# Nanobody Recognition of a Siderophore-Interacting Protein Domain: A Worked Example

## The Chemical Problem

The target is a siderophore-interacting protein C-terminal domain-containing protein from Brachybacterium. The binder is a nanobody, a single antibody domain that meets its target mainly through three loops, CDR1, CDR2 and CDR3. All structures and outcomes described here were computed, not measured in a laboratory.

The site is a mixed surface. One part is helical, with L19, M22, V23 and A25 offering greasy patches beside the positively charged R21. Another is a strand running through H92, A93, I94 and F95, with H8 and L10 close by. Loops add P6, F27, P28 and H121. A binder must therefore cover a good deal of hydrophobic surface while satisfying the polar groups scattered through it.

Residues are numbered sequentially along each chain as shown.

Target sequence: MIARTPRHLLIGDEQDVSLLRMVLASFPEDAVGELLLELPNPECPPIPAPDGIALRPLPRAVGAPPGVRACMALGAWIDEWVLDEHASAKGHAIFVGMAGNPFVERWCEAMLGHHPQLHLHRPWRASAPQ

Starting nanobody sequence: QVQLQESGGGLVQAGGSLRLSCAASGTIGKIYIMGWYRQAPGKERELVAGINKRGRTEYADSVKGRFTISRDNAKNTVYLQMNSLKPEDTAVYYCAVLGFYNAESPRFFTYWGQGTQVTVSS

Backbone model:
């Protein structure tokens, strides 16, 4: 069987929960991938998703700046599913929330500088007047 | 490529109502969410209301009970009924669609309208 379904990564924090709920409710039932959710505490809000999308809560370490845990996990996921030589044939789609987080912004810019072929979708970063 | 055409903004007195509409056209993947964001001067763009294909809605806390979003899937058009408007609702309101382009290079997309000004005076 030829796997034509891309592997999805959605990553966000507690402020993205409403957006993520709406996006994932629109996914086809056979979607596969991960939802990485950086949280200020261990309690994880419910986010319904297709069975193939695994929710992985990322509790923020005490005193850690928001976005650090998420970017480390994003980098590891990219290494495993995008940059590994055995992964490149499957296709992938990456959704990065955490709009307005300057650490995440700089991290994504640096990652794209090293790998300009990556597409890290930033919905709040779409073109706006001025 | 998706084009978004907003209408319905303007100047209104506090307590008044406006209805925004936005039609999406062009080459479209799957549109998951249609919605409205707003940006007041000196502030970041924030989600106001969103609606998915199945009619599930989400609202910013500041507009719950006053704003209602609805969608016509056949026309790819979204509406925002804004009642009981307050001066703090003054902003440029942007229609947005979030979706997925399932082609040879699958990916998420977001397209934005050009924005429509809503001004609420005392």
């Amino acid at each position: 069987m030829i796997a034509r379904t891309p592997r999805h990564l959605l990553i966000g924090d507690e402020q993205d929960v409403s957006l993520l709920r709406m996006v994932l409710a629109s996914f086809p039932e056979d979607a596969v991938g991960e939802l990485l959710l950086e949280l200020p505490n261990p309690e994880c809000p419910p986010i319904p998703a297709p069975d193939g999308i695994a929710l992985r809560p990322l509790p923020r370490a005490v005193g850690a700046p928001p976005g650090v845990r998420a970017c480390m996990a994003l980098g590891a996921w990219i290494d495993e599913w995008v940059l590994d030589e055995h992964a490149s044939a499957k296709g992938h789609a990456i959704f990065v929330g955490m709009a307005g987080n300057p650490f995440v912004e700089r991290w994504c810019e640096a990652m794209l500088g090293h790998h300009p072929q990556l597409h890290l979708h930033r919905p709040w970063r779409a073109s706006a007047p001025q | 490529q998706v084009q978004l055409q907003e209408s319905g903004g303007g100047l209104v007195q506090a307590g008044g109502s406006l209805r925004l509409s936005c039609a999406a056209s062009g080459t479209i993947g799957k549109i998951y969410i249609m919605g409205w964001y707003r940006q007041a001067p000196g502030k970041e763009r924030e989600l106001v209301a969103g609606i998915n294909k199945r009619g599930r809605t989400e609202y910013a806390d500041s507009v719950k009970g006053r704003f209602t979003i609805s969608r016509d899937n056949a026309k790819n058009t979204v509406y925002l009924q804004m009642n009981s408007l307050k001066p703090e609702d003054t902003a440029v309101y942007y229609c947005a669609v979030l979706g997925f382009y399932n082609a040879e290079s699958p990916r998420f997309f977001t397209y934005w309208g050009q924005g429509t000004q809503v001004t609420v005076s005392s």

In the starting model, F108 in CDR3 fills the centre, touching H8, F27, A93, I94, F95 and H121. L98 and F100 sit nearby, I33 in CDR1 meets M22 and V23, and E58 in CDR2 lies against S18 and M22. This is the first template. Each design below is compared with the template of its moment.

## F109E

F109 lies in CDR3, beside the central F108, and made only slight contact with the target's H121. The replacement exchanged a large aromatic ring for a negatively charged carboxylate.

The design came out behind in the prediction, and the template stayed as it was. E109 still touched H121 only lightly, now with H119 as well. Elsewhere, Y32 lost S26 and F27 while I31 gained them, and T110 lost P123. The cost may lie in these rearrangements, since E109 itself met the target little differently.

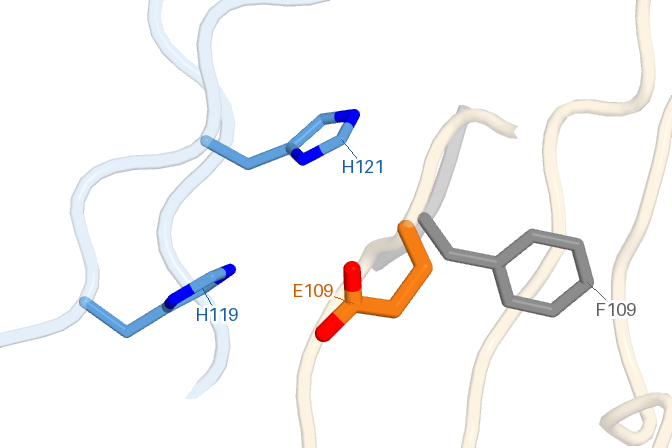
The F109E replacement near target residues H119 and H121, with the old side chain in gray, the new one in orange and the target in blue. Dashes in these pictures mark polar contacts in a single prediction; the description keeps to bonds found in a majority of the models.

## E58H + F108S

Two positions changed together. E58, in CDR2, touched the target's S18 and M22. F108, in CDR3, covered the strand residues A93, I94 and F95 along with H8, F27 and H121, and its backbone hydrogen-bonded to H121.

Predicted affinity decreased by a large margin, so the template was kept. The model no longer placed either new residue reliably against the target. Serine is small and polar, and probably cannot fill the space a phenylalanine occupied, though the pair does not show how much E58H contributed.

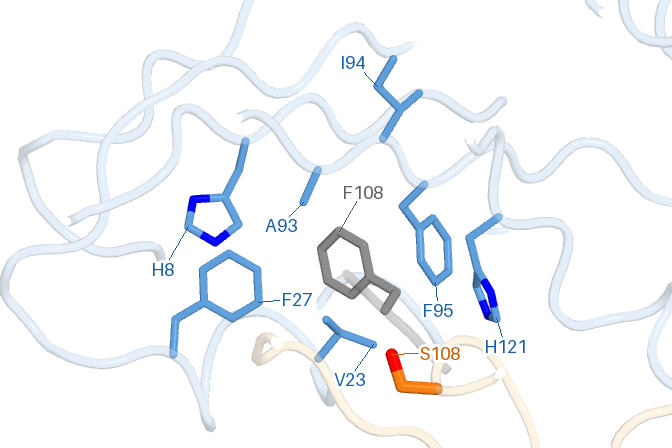
F108S laid onto the earlier design's pose, with target residues H8, V23, F27, A93, I94, F95 and H121.

## K53L + E58L + F108V

Here K53, which brushed S26 from CDR2, became leucine, as did E58, while F108 became valine. The old E58 and F108 contacts were those just described.

The modelled interaction got much weaker, and none of the three was carried forward. Again the model gave no dependable placement for the new residues. Valine is hydrophobic but far smaller than phenylalanine, so lost size is a plausible factor; the leucines may have contributed too.

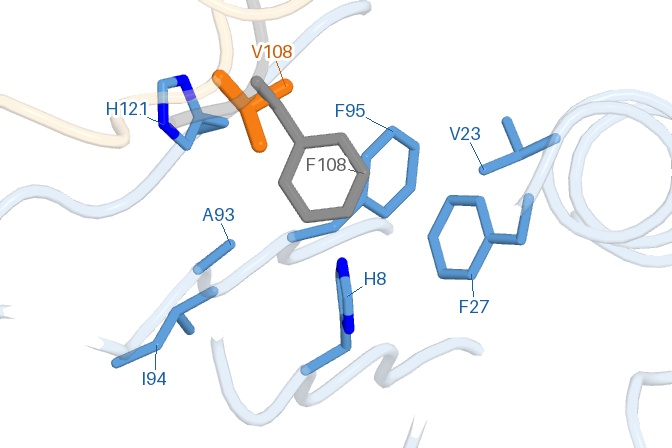
F108V in CDR3, with target residues H8, V23, F27, A93, I94, F95 and H121.

## L98N

L98 opens the part of CDR3 that meets the target, and its side chain rested on V23 and F95. Asparagine is similar in size but polar.

This design ranked far worse, and the template was unchanged. Because the replacement was made alone, the predicted loss belongs to it. N98 had no trustworthy position in the model. A polar amide is likely a poor partner for valine and phenylalanine.

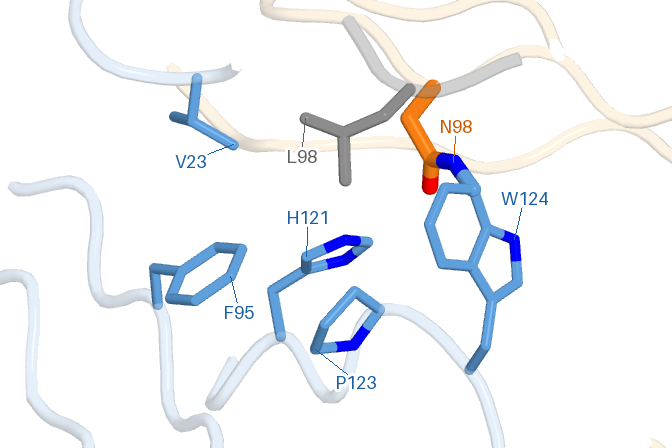
L98N, with target residues V23, F95, H121, P123 and W124.

## K53N + N102F

K53 still only grazed S26. N102, in CDR3, had no lasting contact with the target. The first replacement shortened a charged side chain into a neutral amide; the second put an aromatic ring in place of an amide.

Predicted binding was improved, and both replacements entered the template. N53 now sat against S26 and F102 reached P28, although the hydrogen bond from Y32's backbone to S26 disappeared. An aromatic ring suits a proline surface, which may explain part of the gain, but the two contributions were not separated.

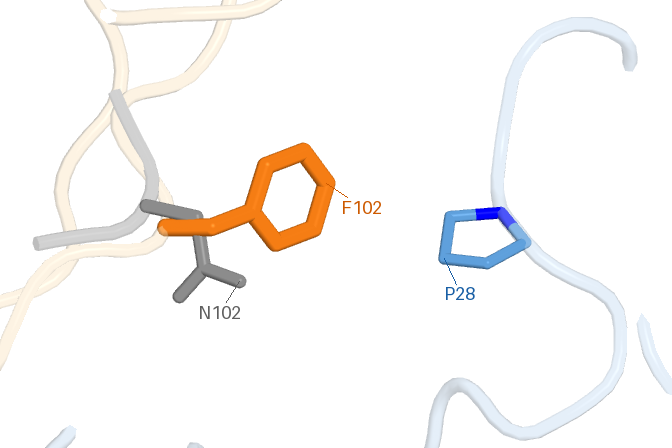
N102F in CDR3, with target residue P28.

## N53L + E104K + T110Y

In the new template, N53 touched S26, E104 formed a salt bridge with the target's R4, and T110 hydrogen-bonded to H121. This design replaced them with leucine, lysine and tyrosine.

It fell far behind the template in the prediction and was not adopted. None of the three new residues was placed with confidence. Lysine would set a positive charge near the positive R4 where a negative one had been, a likely source of repulsion, but the three effects cannot be told apart.

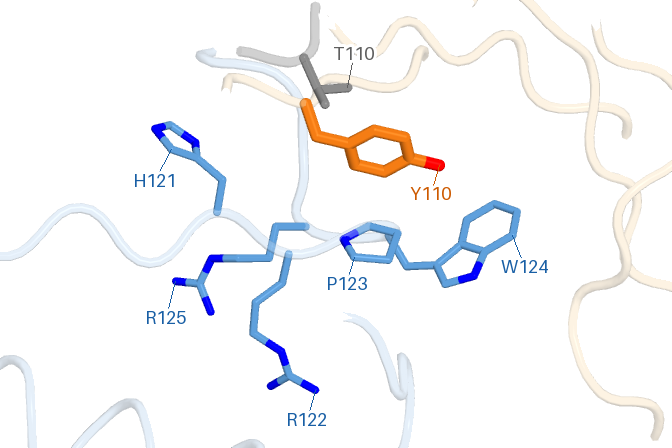
T110Y, with target residues H121, R122, P123, W124 and R125.

## R56V + E104G + F109E

R56, in CDR2, made slight contact with M22. E104 held its salt bridge to R4, and F109 just reached H121. Valine, glycine and glutamate took their places.

The predicted affinity dropped sharply, leaving the template intact. V56 did settle against A25, and E109 still reached H121 lightly, but G104 lost R4 altogether. R54 also lost a hydrogen bond to the backbone of A25, and L98 lost F95. Glycine has no side chain with which to keep a salt bridge, which may account for some of the damage.

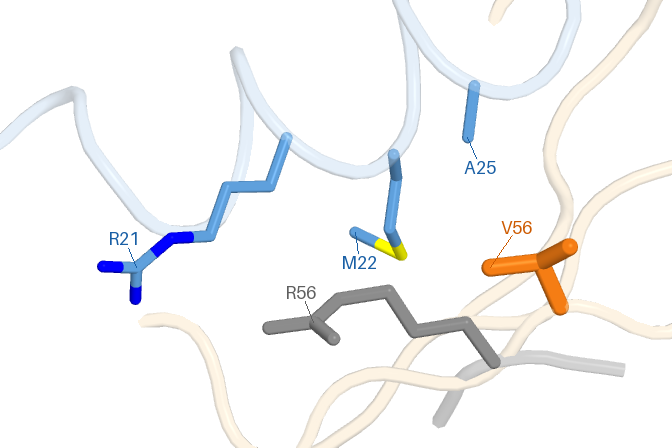
R56V in CDR2, with target residues R21, M22 and A25.

## I31H + F100I + F109E

I31, in CDR1, had no lasting target contact in the template. F100, in CDR3, touched H8 and A93, and F109 remained at the edge near H121. The replacements were histidine, isoleucine and glutamate.

The design came out ahead in the prediction, and all three were carried forward. The side chain of H31 hydrogen-bonded to the backbone of S26 and also met P28. I100 moved onto F27, while Y101 gained a backbone hydrogen bond to H8. Histidine's ability to hydrogen-bond probably helped. E109 gained nothing visible; F109E had ranked worse alone in the starting design, and its share here is unresolved.

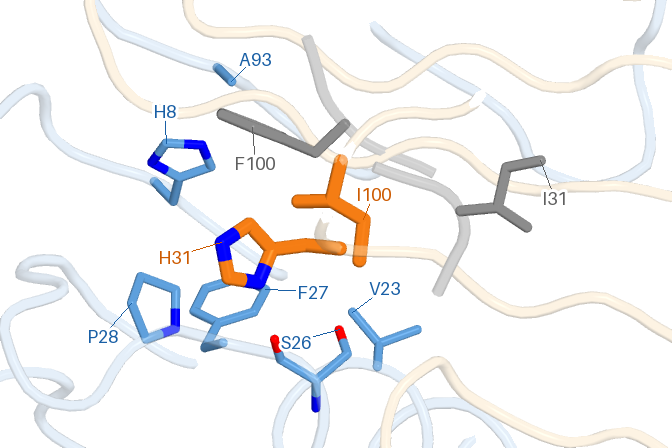
I31H and F100I, with target residues H8, V23, S26, F27, P28 and A93.

## R56V

This replacement now stood alone, on a template already holding H31, N53, I100, F102 and E109. R56 made slight contact with A25.

The modelled interaction got stronger, and V56 joined the template. It rested on A25, while L47 gained L19 and E58 gained R21. A small hydrophobic side chain suits alanine, and removing a positive charge from the neighbourhood of R21 may also have helped. The same replacement had appeared in a losing group, but its contact with A25 was present there too.

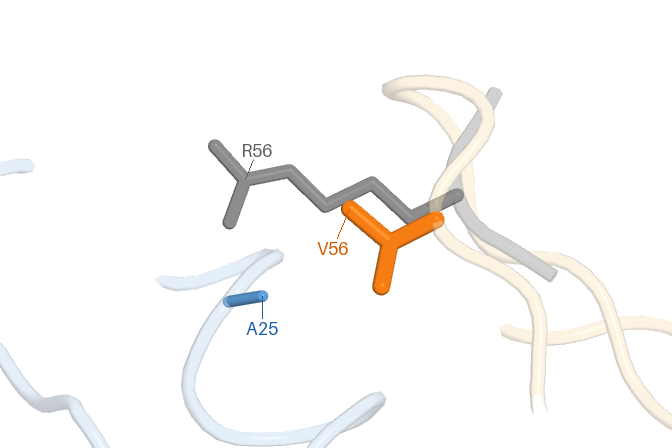
R56V in CDR2, with target residue A25.

## H31T + F102Y

H31 hydrogen-bonded to the backbone of S26 and touched P28. F102 now met H8, F27 and P28. Threonine replaced the first and tyrosine the second, which adds a hydroxyl to the ring.

Predicted binding was strongly reduced, and the template held. T31 touched S26 and F27, and Y102 touched P6 and H8, with a hydrogen bond to H8. However, Y102 gave up F27 and P28, I100 lost V23, and Y101 lost its backbone bond to H8. New contacts partly offset the old, so they do not fully explain so large a drop.

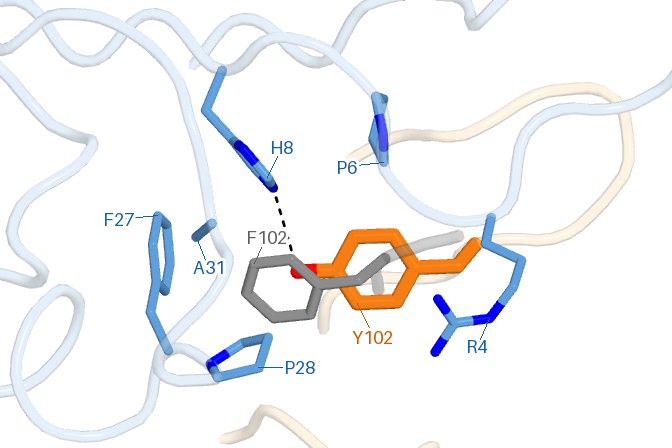
F102Y in CDR3, with target residues R4, P6, H8, F27, P28 and A31.

## I51K + R54K + P106V

I51 touched M22 only lightly. R54's side chain hydrogen-bonded to the backbone of A25 and F27, and P106, in CDR3, lay across P6, G91 and H92. Two lysines and a valine replaced them.

The design ranked much worse, so nothing was adopted. K54 kept only the bond to A25, and V106 shifted to H8 and A93. Lysine has fewer hydrogen-bonding groups than arginine, which may explain the missing bond to F27, though not necessarily the whole loss.

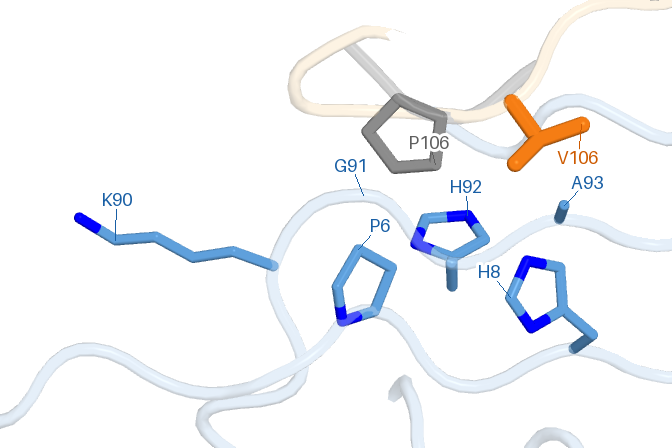
P106V in CDR3, with target residues P6, H8, K90, G91, H92 and A93.

## Y32T + E58Y + I100W

Y32 made light contact with S26. E58 hydrogen-bonded to S18 and also touched R21 and M22. I100 sat on V23 and F27. They became threonine, tyrosine and tryptophan.

Predicted affinity decreased greatly, and the template remained. The whole binder moved in the model. W100 kept V23 and F27 and added S26, but Y58 lost both its hydrogen bond to S18 and its contact with R21. Tryptophan is much bulkier than isoleucine, and crowding could have driven the movement; the group does not prove it.

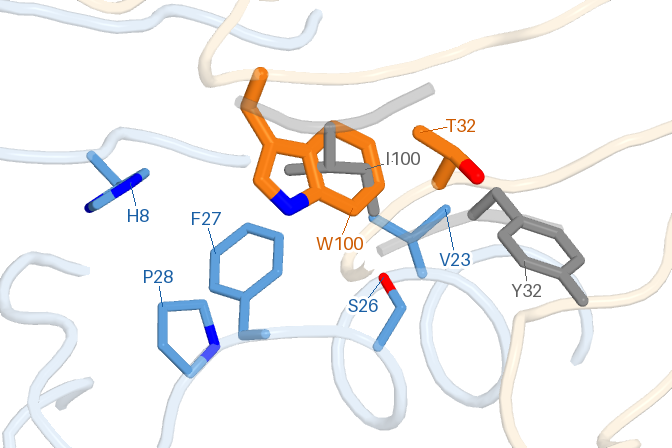
Y32T and I100W, with target residues H8, V23, S26, F27 and P28.

## P106H

P106 lay against P6, G91 and H92. Here it alone was replaced, by histidine, a larger and more polar residue.

The design came out far behind in the prediction, a loss that rests on this one replacement. H106 kept only P6. The disturbance spread: L98 lost F95, I100 lost V23, and Y101 lost its backbone bond to H8. Histidine's different size and polarity probably fit this patch poorly.

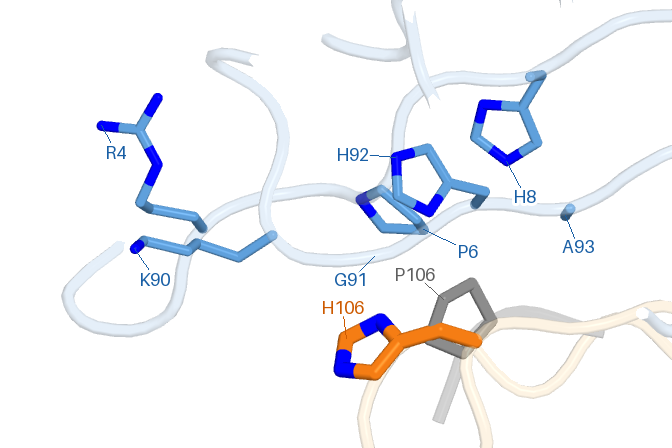
P106H in CDR3, with target residues R4, P6, H8, K90, G91, H92 and A93.

## I33Q + F102M

I33, in CDR1, rested on M22 and V23, and F102 on H8, F27 and P28. Glutamine and methionine replaced them.

Predicted binding was again much reduced, and the template stood. Q33 kept M22 but lost V23, while M102 had no lasting contact with the target. Glutamine's polar amide is a weaker match for valine, and methionine lacks an aromatic ring; either could matter.

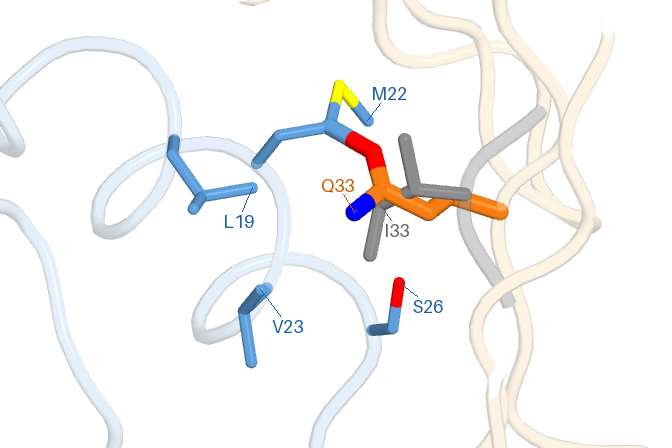
I33Q in CDR1, with target residues L19, M22, V23 and S26.

## F108V + T110Q

F108 covered H8, L10, A93, I94, F95 and H121, with its backbone bonded to H121. T110 hydrogen-bonded to H121 and touched P123. Valine and glutamine took over.

The modelled interaction got far weaker, and the template was retained. V108 reached only F95, H121 and P123, and Q110 kept P123 but lost the bond to H121. The smaller valine probably leaves much of the strand uncovered.

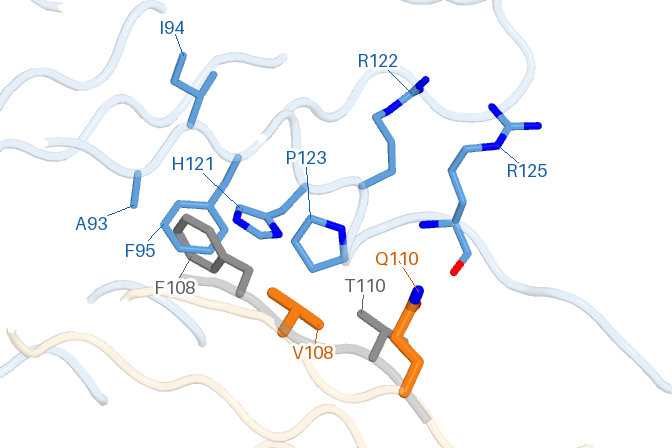
F108V and T110Q, with target residues A93, I94, F95, H121, R122, P123 and R125.

## The Final Design

The best design overall is the template that followed R56V. It differs from the start by I31H, K53N, R56V, F100I, N102F and F109E, and ranks far better than the start in the prediction.

Final nanobody sequence: QVQLQESGGGLVQAGGSLRLSCAASGTIGKHYIMGWYRQAPGKERELVAGINNRGVTEYADSVKGRFTISRDNAKNTVYLQMNSLKPEDTAVYYCAVLGIYFAESPRFETYWGQGTQVTVSS

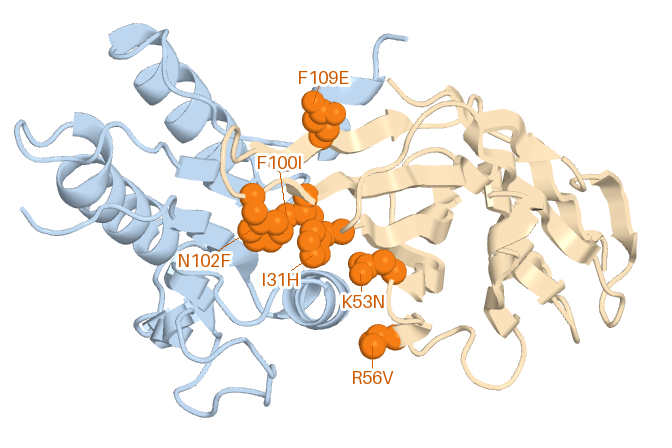
The whole final complex, with the target in pale blue, the binder in pale orange and the side chains that differ from the start as orange spheres.

## What This Target Wants from a Binder

The predictions favor a hydrophobic CDR3 core. Position 108 wants a large aromatic side chain over H8, the strand and H121: serine and valine both fell far behind, though always in company. Position 98 wants a hydrophobic residue, as L98N showed alone. Position 102 favors phenylalanine near F27 and P28; tyrosine and methionine appeared only in losing pairs. Isoleucine at 100 suits V23 and F27, and proline at 106 is best left in place.

Around this core, smaller and polar contacts matter. Valine at 56 suits A25, and I33 suits M22 and V23. H31 and R54 hydrogen-bond to the target's backbone, E58 pairs with S18 and R21, and T110 bonds to H121. Most of these were tested only in groups, so the case for keeping them is suggestive. A negative charge at 104, facing R4, also appears worth keeping.

What to avoid is polar groups against the greasy patches, shrinking the central aromatic, and positive charge near R4 or R21. Position 109 remains open, because glutamate there lost alone in one template and was part of a gain in another.